The target is a DUF2188 domain-containing protein from Mesorhizobium.

Target sequence: MGHVRYFISKTGDQWLVRFDGKDYPYSAYTEAVRAAVKAASSVSATGYGAEVLVQGVDGKWRTEWPID

Starting minibinder sequence: LSKEVKRLIKKIKKEIKKLEAAEDPFVQARHIKKGFKLTDDLIAVLKREGPSEENYKAFVFAIEVLLYLYKVKAEVDKKIAALANQ

In silico complex, binder last:
């Protein structure tokens, strides 16, 4: 119940958002980020921590949201 | 789960069934919009009730619905745009 992470990575021609062990596919990076950020921001105001992480081409995970 | 949370979950599931049964992308778009509204309402109720083991499961459901609706919205928006260009 503490901190929820949304992992965004590219697989083939799709961008996947991983949440709670499930993958949600999107055709564009911006669509995946928009969905993940909306989900994360909706939860963070309730006392649950949240962040969105994006995998770069080097394989490293970097925080995309929150920025500040 | 409170009666209010249970009611909203039931309504969300009903809207998703209507969305999946629809073939017309404009009808699909209306059900997507209603789905987002109901899910925002559910999240607001869960925020007011506060965290609990049961309410955490409802938050997970709400997030899964948001991720699903954004995926379907992207596909439906493309269909509508394609029709406007024909």
């Amino acid at each position: 119940m503490g901190h929820v992470r949304y992992f965004i990575s590219k697989t083939g021609d799709q961008w996947l958002v991983r949440f709670d062990g499930k993958d949600y596919p999107y055709s564009a990076y911006t669509e995946a980020v928009r969905a993940a950020v909306k989900a994360a921001s909706s939860v963070s105001a309730t006392g649950y921590g949240a962040e969105v992480l994006v995998q770069g081409v080097d394989g490293k995970w970097r925080t995309e949201w929150p920025i500040d | 789960l409170s009666k209010e949370v249970k009611r909203l979950i039931k309504k969300i599931k009903k809207e998703i069934k209507k969305l999946e049964a629809a073939e017309d992308p404009f009808v699909q778009a209306r059900h997507i919009k209603k789905g987002f509204k109901l899910t925002d309402d559910l999240i607001a109720v869960l925020k007011r009730e506060g965290p609990s083991e049961e309410n955490y499961k409802a938050f997970v459901f709400a997030i899964e619905v948001l991720l699903y609706l954004y995926k379907v919205k992207a596909e439906v928006d493309k269909k509508i745009a394609a029709l406007a260009n024909q």

All structures and all changes in binding described here are computed predictions, and none has been checked by measurement.

What do the binder replacements Y56I and K71N do together? On helix 3, Y56 rests against the target's M1 and Y48, and K71 against its P25 and Y26.

Result: The pair ranks worse, and the starting design stays. The variant cannot be placed reliably on the target, so contacts offer no explanation and neither replacement can be singled out.

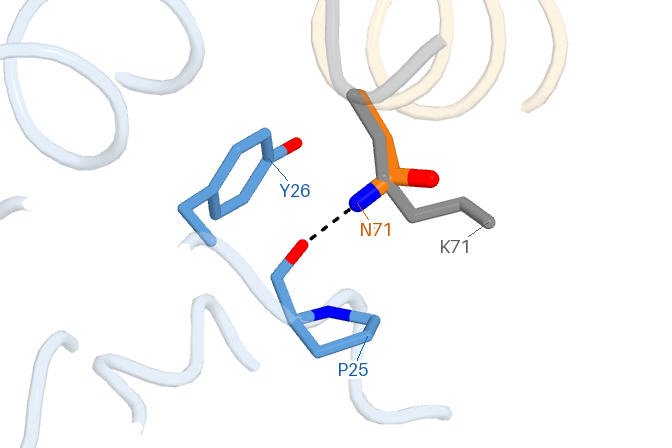
K71N is shown near target P25 and Y26, with the old side chain gray, the new one orange and target residues blue. Here and below, any dashes link polar atoms that lie close in one sampled model; a bond that most other predictions lack is treated as absent in the text.

How does S52W with L67M fare? The binder's loop residue S52 only grazes target M1 and Y48. L67, on helix 3, nestles among target V17, F19, Y24 and A35 and makes a backbone hydrogen bond to Y26.

Result: Predicted affinity is lower, and both replacements are dropped. The modelled complex is again too uncertain to show why.

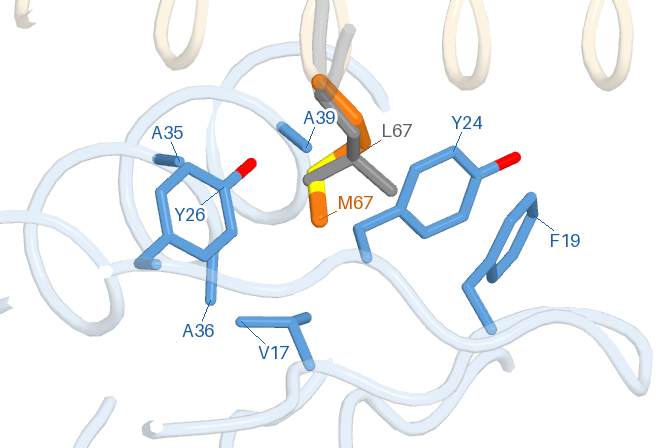
L67M is shown among target V17, F19, Y24, Y26 and A35.

What happens with E64H? On helix 3, E64 touches target F19 and forms a salt bridge with K22, while lying near the negatively charged D20.

Result: The design ranks far better, and E64H is carried forward. H64 contacts target F19, D20 and Y24 and hydrogen-bonds to D20 and Y24. Trading charge repulsion for hydrogen bonds probably outweighs the lost salt bridge.

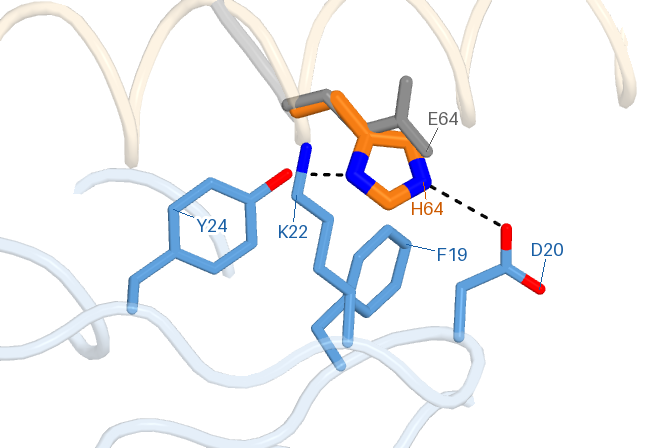
E64H is shown with target F19, D20, K22 and Y24.

What about I63S, next door? The binder's I63 lies against target Y6, F19 and V43.

Result: Serine is favored by the calculation and is kept. S63 still touches target Y6 and F19 and now hydrogen-bonds to Y6, suggesting that this tyrosine suits a small polar partner. Elsewhere, binder D40 gains a salt bridge with target K38, binder S52 a backbone hydrogen bond to target Y48, and binder Y56 a contact with target V4.

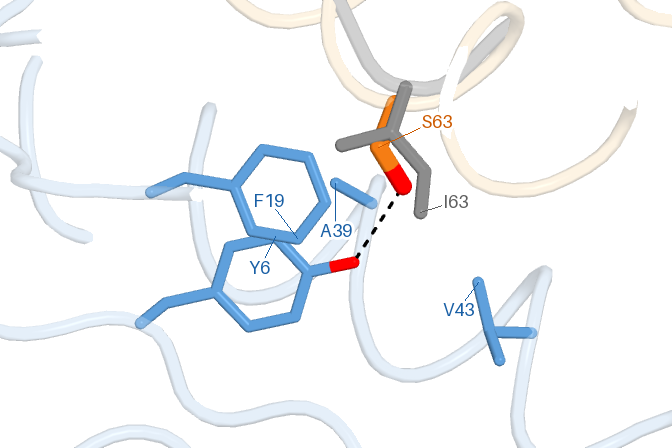
I63S is shown with target Y6, F19, A39 and V43.

How do Y56V and K71E compare with the best design so far? Y56 now meets target G2, V4 and Y48, with a backbone hydrogen bond to Y48. K71 lies along target P25 and Y26.

Result: They rank about the same and are not adopted. V56 reaches only target Y48, while E71 keeps the lysine's partners despite its opposite charge.

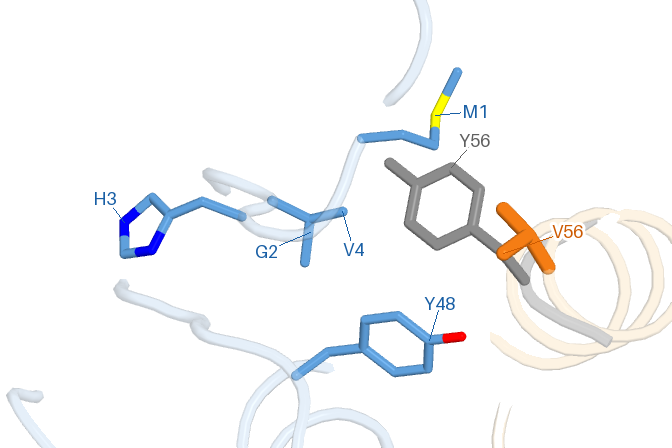
Y56V is shown near target G2, V4 and Y48.

What does K71A do alone? It shortens the binder side chain that touches target P25 and Y26.

Result: Predicted affinity is essentially unchanged, so K71 stays. A71 touches only target Y26, and binder Y68 picks up target Y24. The lysine's length and charge appear dispensable.

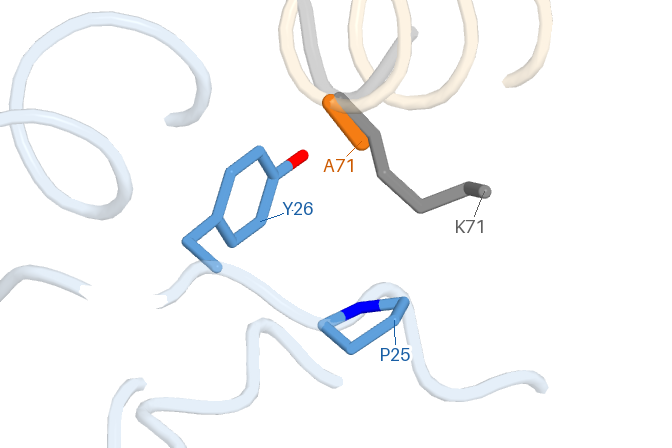
K71A is shown beside target P25 and Y26.

What is the effect of K47E? On binder helix 2, K47 leans on T46 of the target's helix.

Result: This trial ranks far worse, and lysine is retained. E47 still touches target T46, so the contacts do not explain the drop. A negative charge may be unwelcome here.

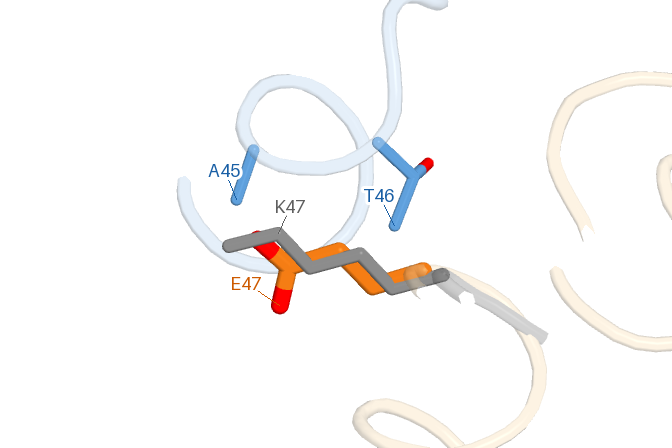
K47E is shown beside target A45 and T46.

How does H64Y fare? The binder's H64 sits against target F19, D20 and Y24, hydrogen-bonding to D20 and Y24.

Result: Tyrosine is strongly disfavored by the calculation and is discarded. Y64 keeps target F19 and the hydrogen bond to D20 but loses Y24 entirely. It is probably too long to bridge D20 and Y24.

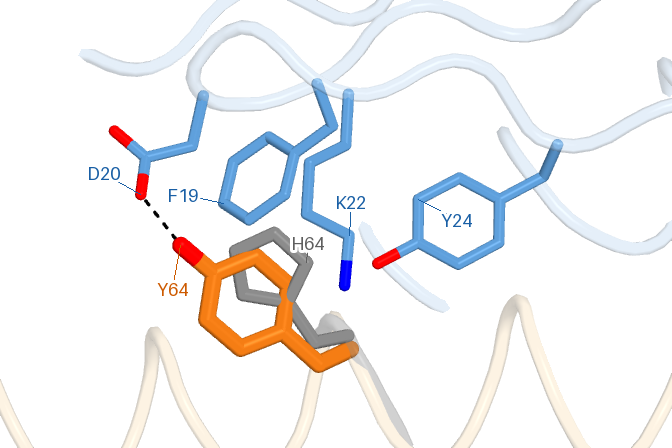
H64Y is shown with target F19, D20, K22 and Y24.

What comes of combining I43F and F59A? I43, on helix 2, touches target S42, while F59, on helix 3, covers target V43, T46 and Y48.

Result: The pair is superior by the score and joins the best design so far. F43 spans target S42, V43 and T46, and A59 retains only Y48. Binder L46 gains target T46 and binder Y56 hydrogen-bonds to the backbone of target H3, though the salt bridge to target K38 is lost. Removing one ring may make room for the other, but neither replacement is tested alone.

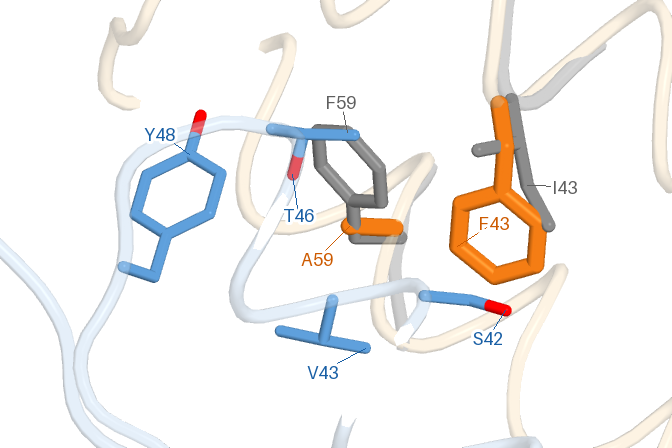
I43F and F59A are shown with target S42, V43, T46 and Y48.

What happens when Y56F removes a hydroxyl? Y56 contacts target G2, V4 and Y48, hydrogen-bonds to the backbone of H3, and has a backbone hydrogen bond to Y48.

Result: The ranking is about level, and Y56 stays. F56 touches target H3 without the hydrogen bond and keeps the other contacts, so the hydroxyl seems to add little.

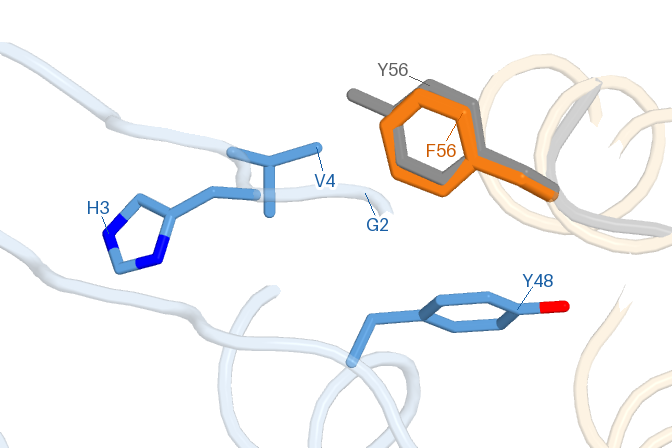
Y56F is shown with target G2, H3, V4 and Y48.

Where does V60I rank? On helix 3, V60 rests on F19 in a target strand.

Result: It ranks alongside the best design so far and is not kept. The longer I60 also reaches target D20, but a hydrocarbon probably gains little from touching a charged residue.

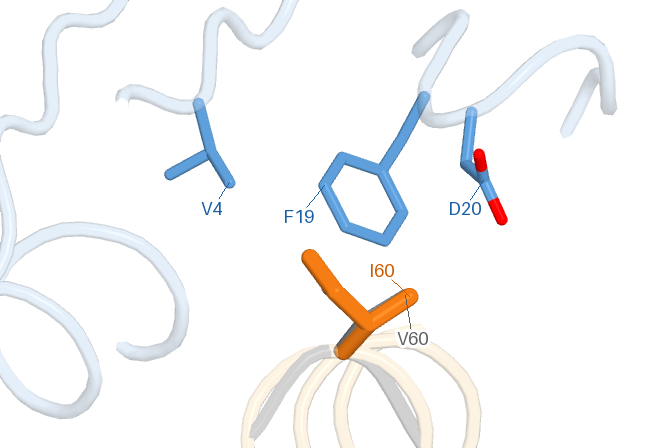
V60I is shown near target V4, F19 and D20.

What does H64N do? H64 now touches target F19, D20, K22 and Y24, with hydrogen bonds to D20 and Y24.

Result: The calculation has no clear preference, so histidine remains. N64 preserves the hydrogen bonds and lies against target F19 and Y24, while binder V60 gains target D20. Alongside the glutamate and tyrosine variants, this suggests that bridging D20 and Y24 matters more than having a ring.

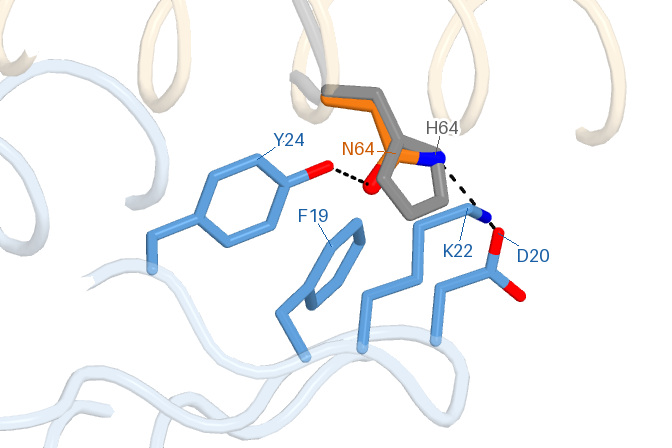
H64N is shown with target F19, D20, K22 and Y24.

How does Y56K compare? It puts a flexible, charged side chain where tyrosine meets target G2, H3, V4 and Y48.

Result: Predicted affinity is about the same, and the replacement is set aside. K56 keeps target G2 and Y48, including the backbone hydrogen bond. Binder A59 loses target Y48, and binder V60 gains target D20. Position 56 appears tolerant in this design.

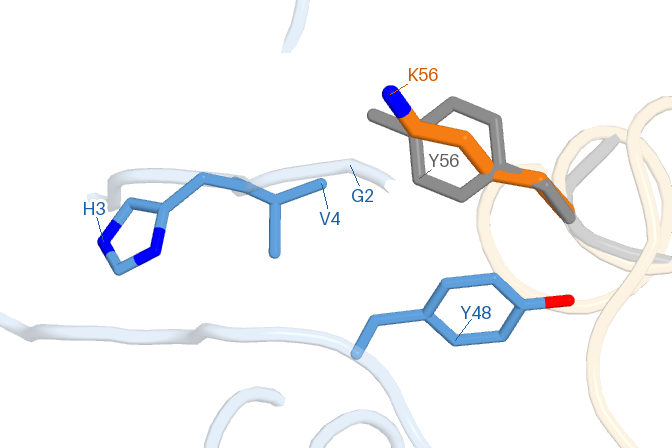
Y56K is shown with target G2, H3, V4 and Y48.

What follows from L46Y with Y70L? L46, on helix 2, touches target T46. Y70, on helix 3, lies along R34, A35 and K38 of the target's helix.

Result: The combination is expected to hurt and is dropped. Y46 still touches target T46, but L70 no longer reaches R34. Binder F43 loses target T46 and binder Y56 its hydrogen bond to target H3, while binder P51 and V60 gain target G47 and D20, respectively. Poorer coverage of the target's helix may be the cause, and either replacement could contribute.

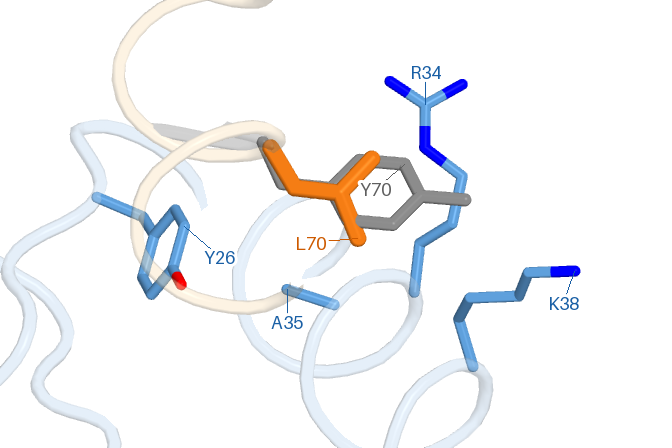
Y70L is shown with target Y26, R34, A35 and K38.

What about K47Q with A74N? K47 contacts target T46, and A74, on helix 3, just brushes target E31.

Result: The pair is neutral by the score and is not adopted. Q47 touches target A45 and T46, and N74 hydrogen-bonds to target E31. Unless the replacements offset each other, position 47 can do without a positive charge.

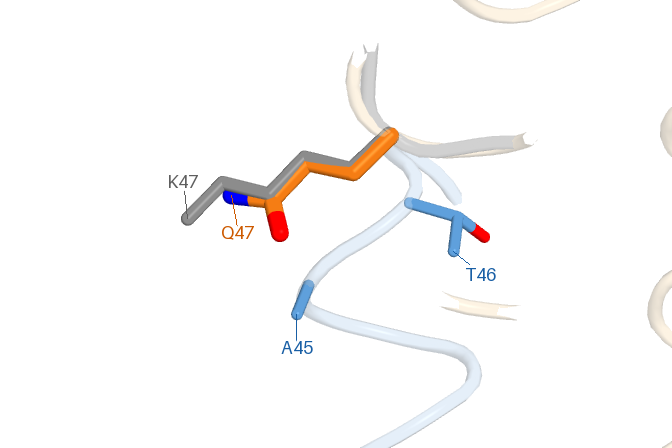
K47Q is shown beside target A45 and T46.

How does K71M fare? It places an uncharged chain of similar length where lysine meets target P25 and Y26.

Result: It is expected neither to help nor to hurt, and K71 stays. M71 has the same partners, again suggesting that charge matters little here.

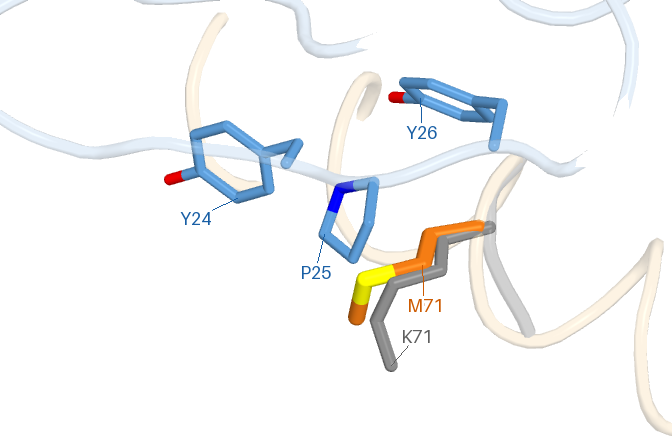
K71M is shown with target Y24, P25 and Y26.

What is the effect of K78R? Toward the end of helix 3, K78 hydrogen-bonds to S27 in a target loop.

Result: The design ranks about the same, so lysine is retained. R78 keeps that bond and adds a salt bridge with target E31, whose benefit may be offset by competition from water.

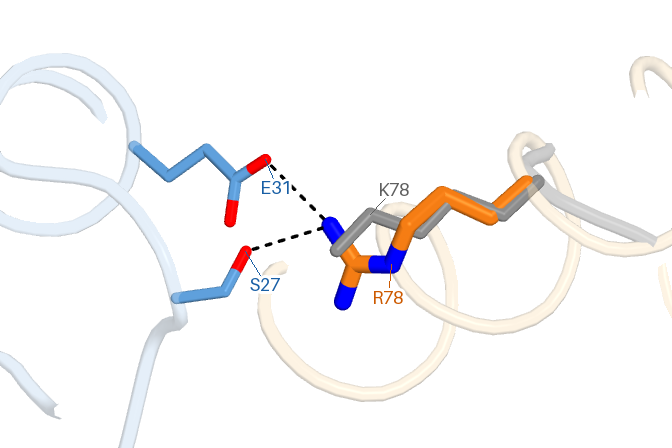
K78R is shown with target S27 and E31.

What happens when S63I restores the starting residue? S63 touches target Y6 and F19 and hydrogen-bonds to Y6.

Result: Isoleucine is inferior by the score, and serine stays. I63 regains target V43 but cannot hydrogen-bond to Y6. The salt bridge from binder D40 to target K38 returns, while binder Y56, A59 and L67 lose their links to target H3, Y48 and Y6, respectively. As in the I63S trial, a small polar residue seems to seat the helix better.

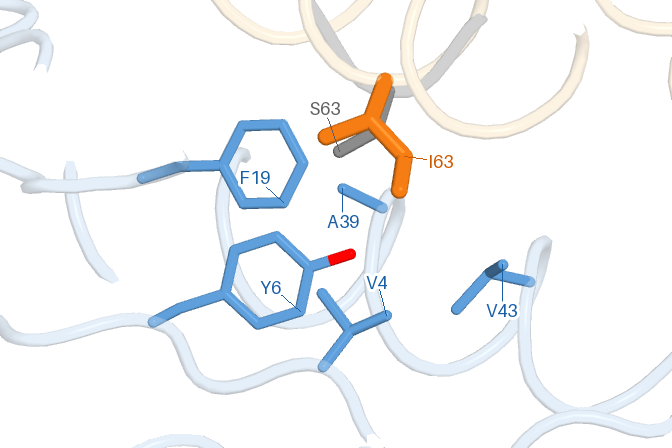
S63I is shown with target Y6, F19, A39 and V43.

The best design overall carries I43F, F59A, I63S and E64H. It ranks far better than the start, and its interface is predicted with confidence.

Final sequence: LSKEVKRLIKKIKKEIKKLEAAEDPFVQARHIKKGFKLTDDLFAVLKREGPSEENYKAAVFASHVLLYLYKVKAEVDKKIAALANQ

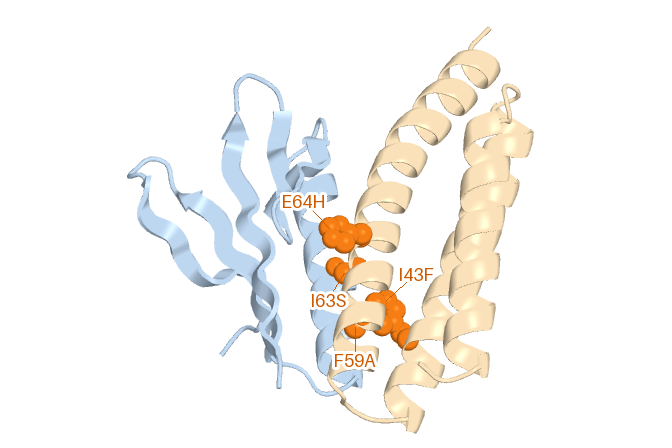
The final complex is shown with the target pale blue, the binder pale orange and side chains that differ from the start as orange spheres.

What does this target want from a binder? The predictions favor compact hydrogen-bonding side chains where helix 3 crosses the target's strands: histidine or asparagine at binder position 64 to bridge target D20 and Y24, and serine at 63 for target Y6. They also favor phenylalanine at 43, paired with alanine at 59, to cover target S42, V43 and T46. The best design keeps L67 in the hydrophobic patch around target V17, F19 and A35, and Y70 along the target's helix, although neither is varied alone. Binder positions 56, 60, 71 and 78 accept some changes without predicted gain.

The calculation most strongly disfavors glutamate at 47 and glutamate or tyrosine at 64. It also disfavors isoleucine at 63 and the pairs Y56I with K71N, S52W with L67M, and L46Y with Y70L.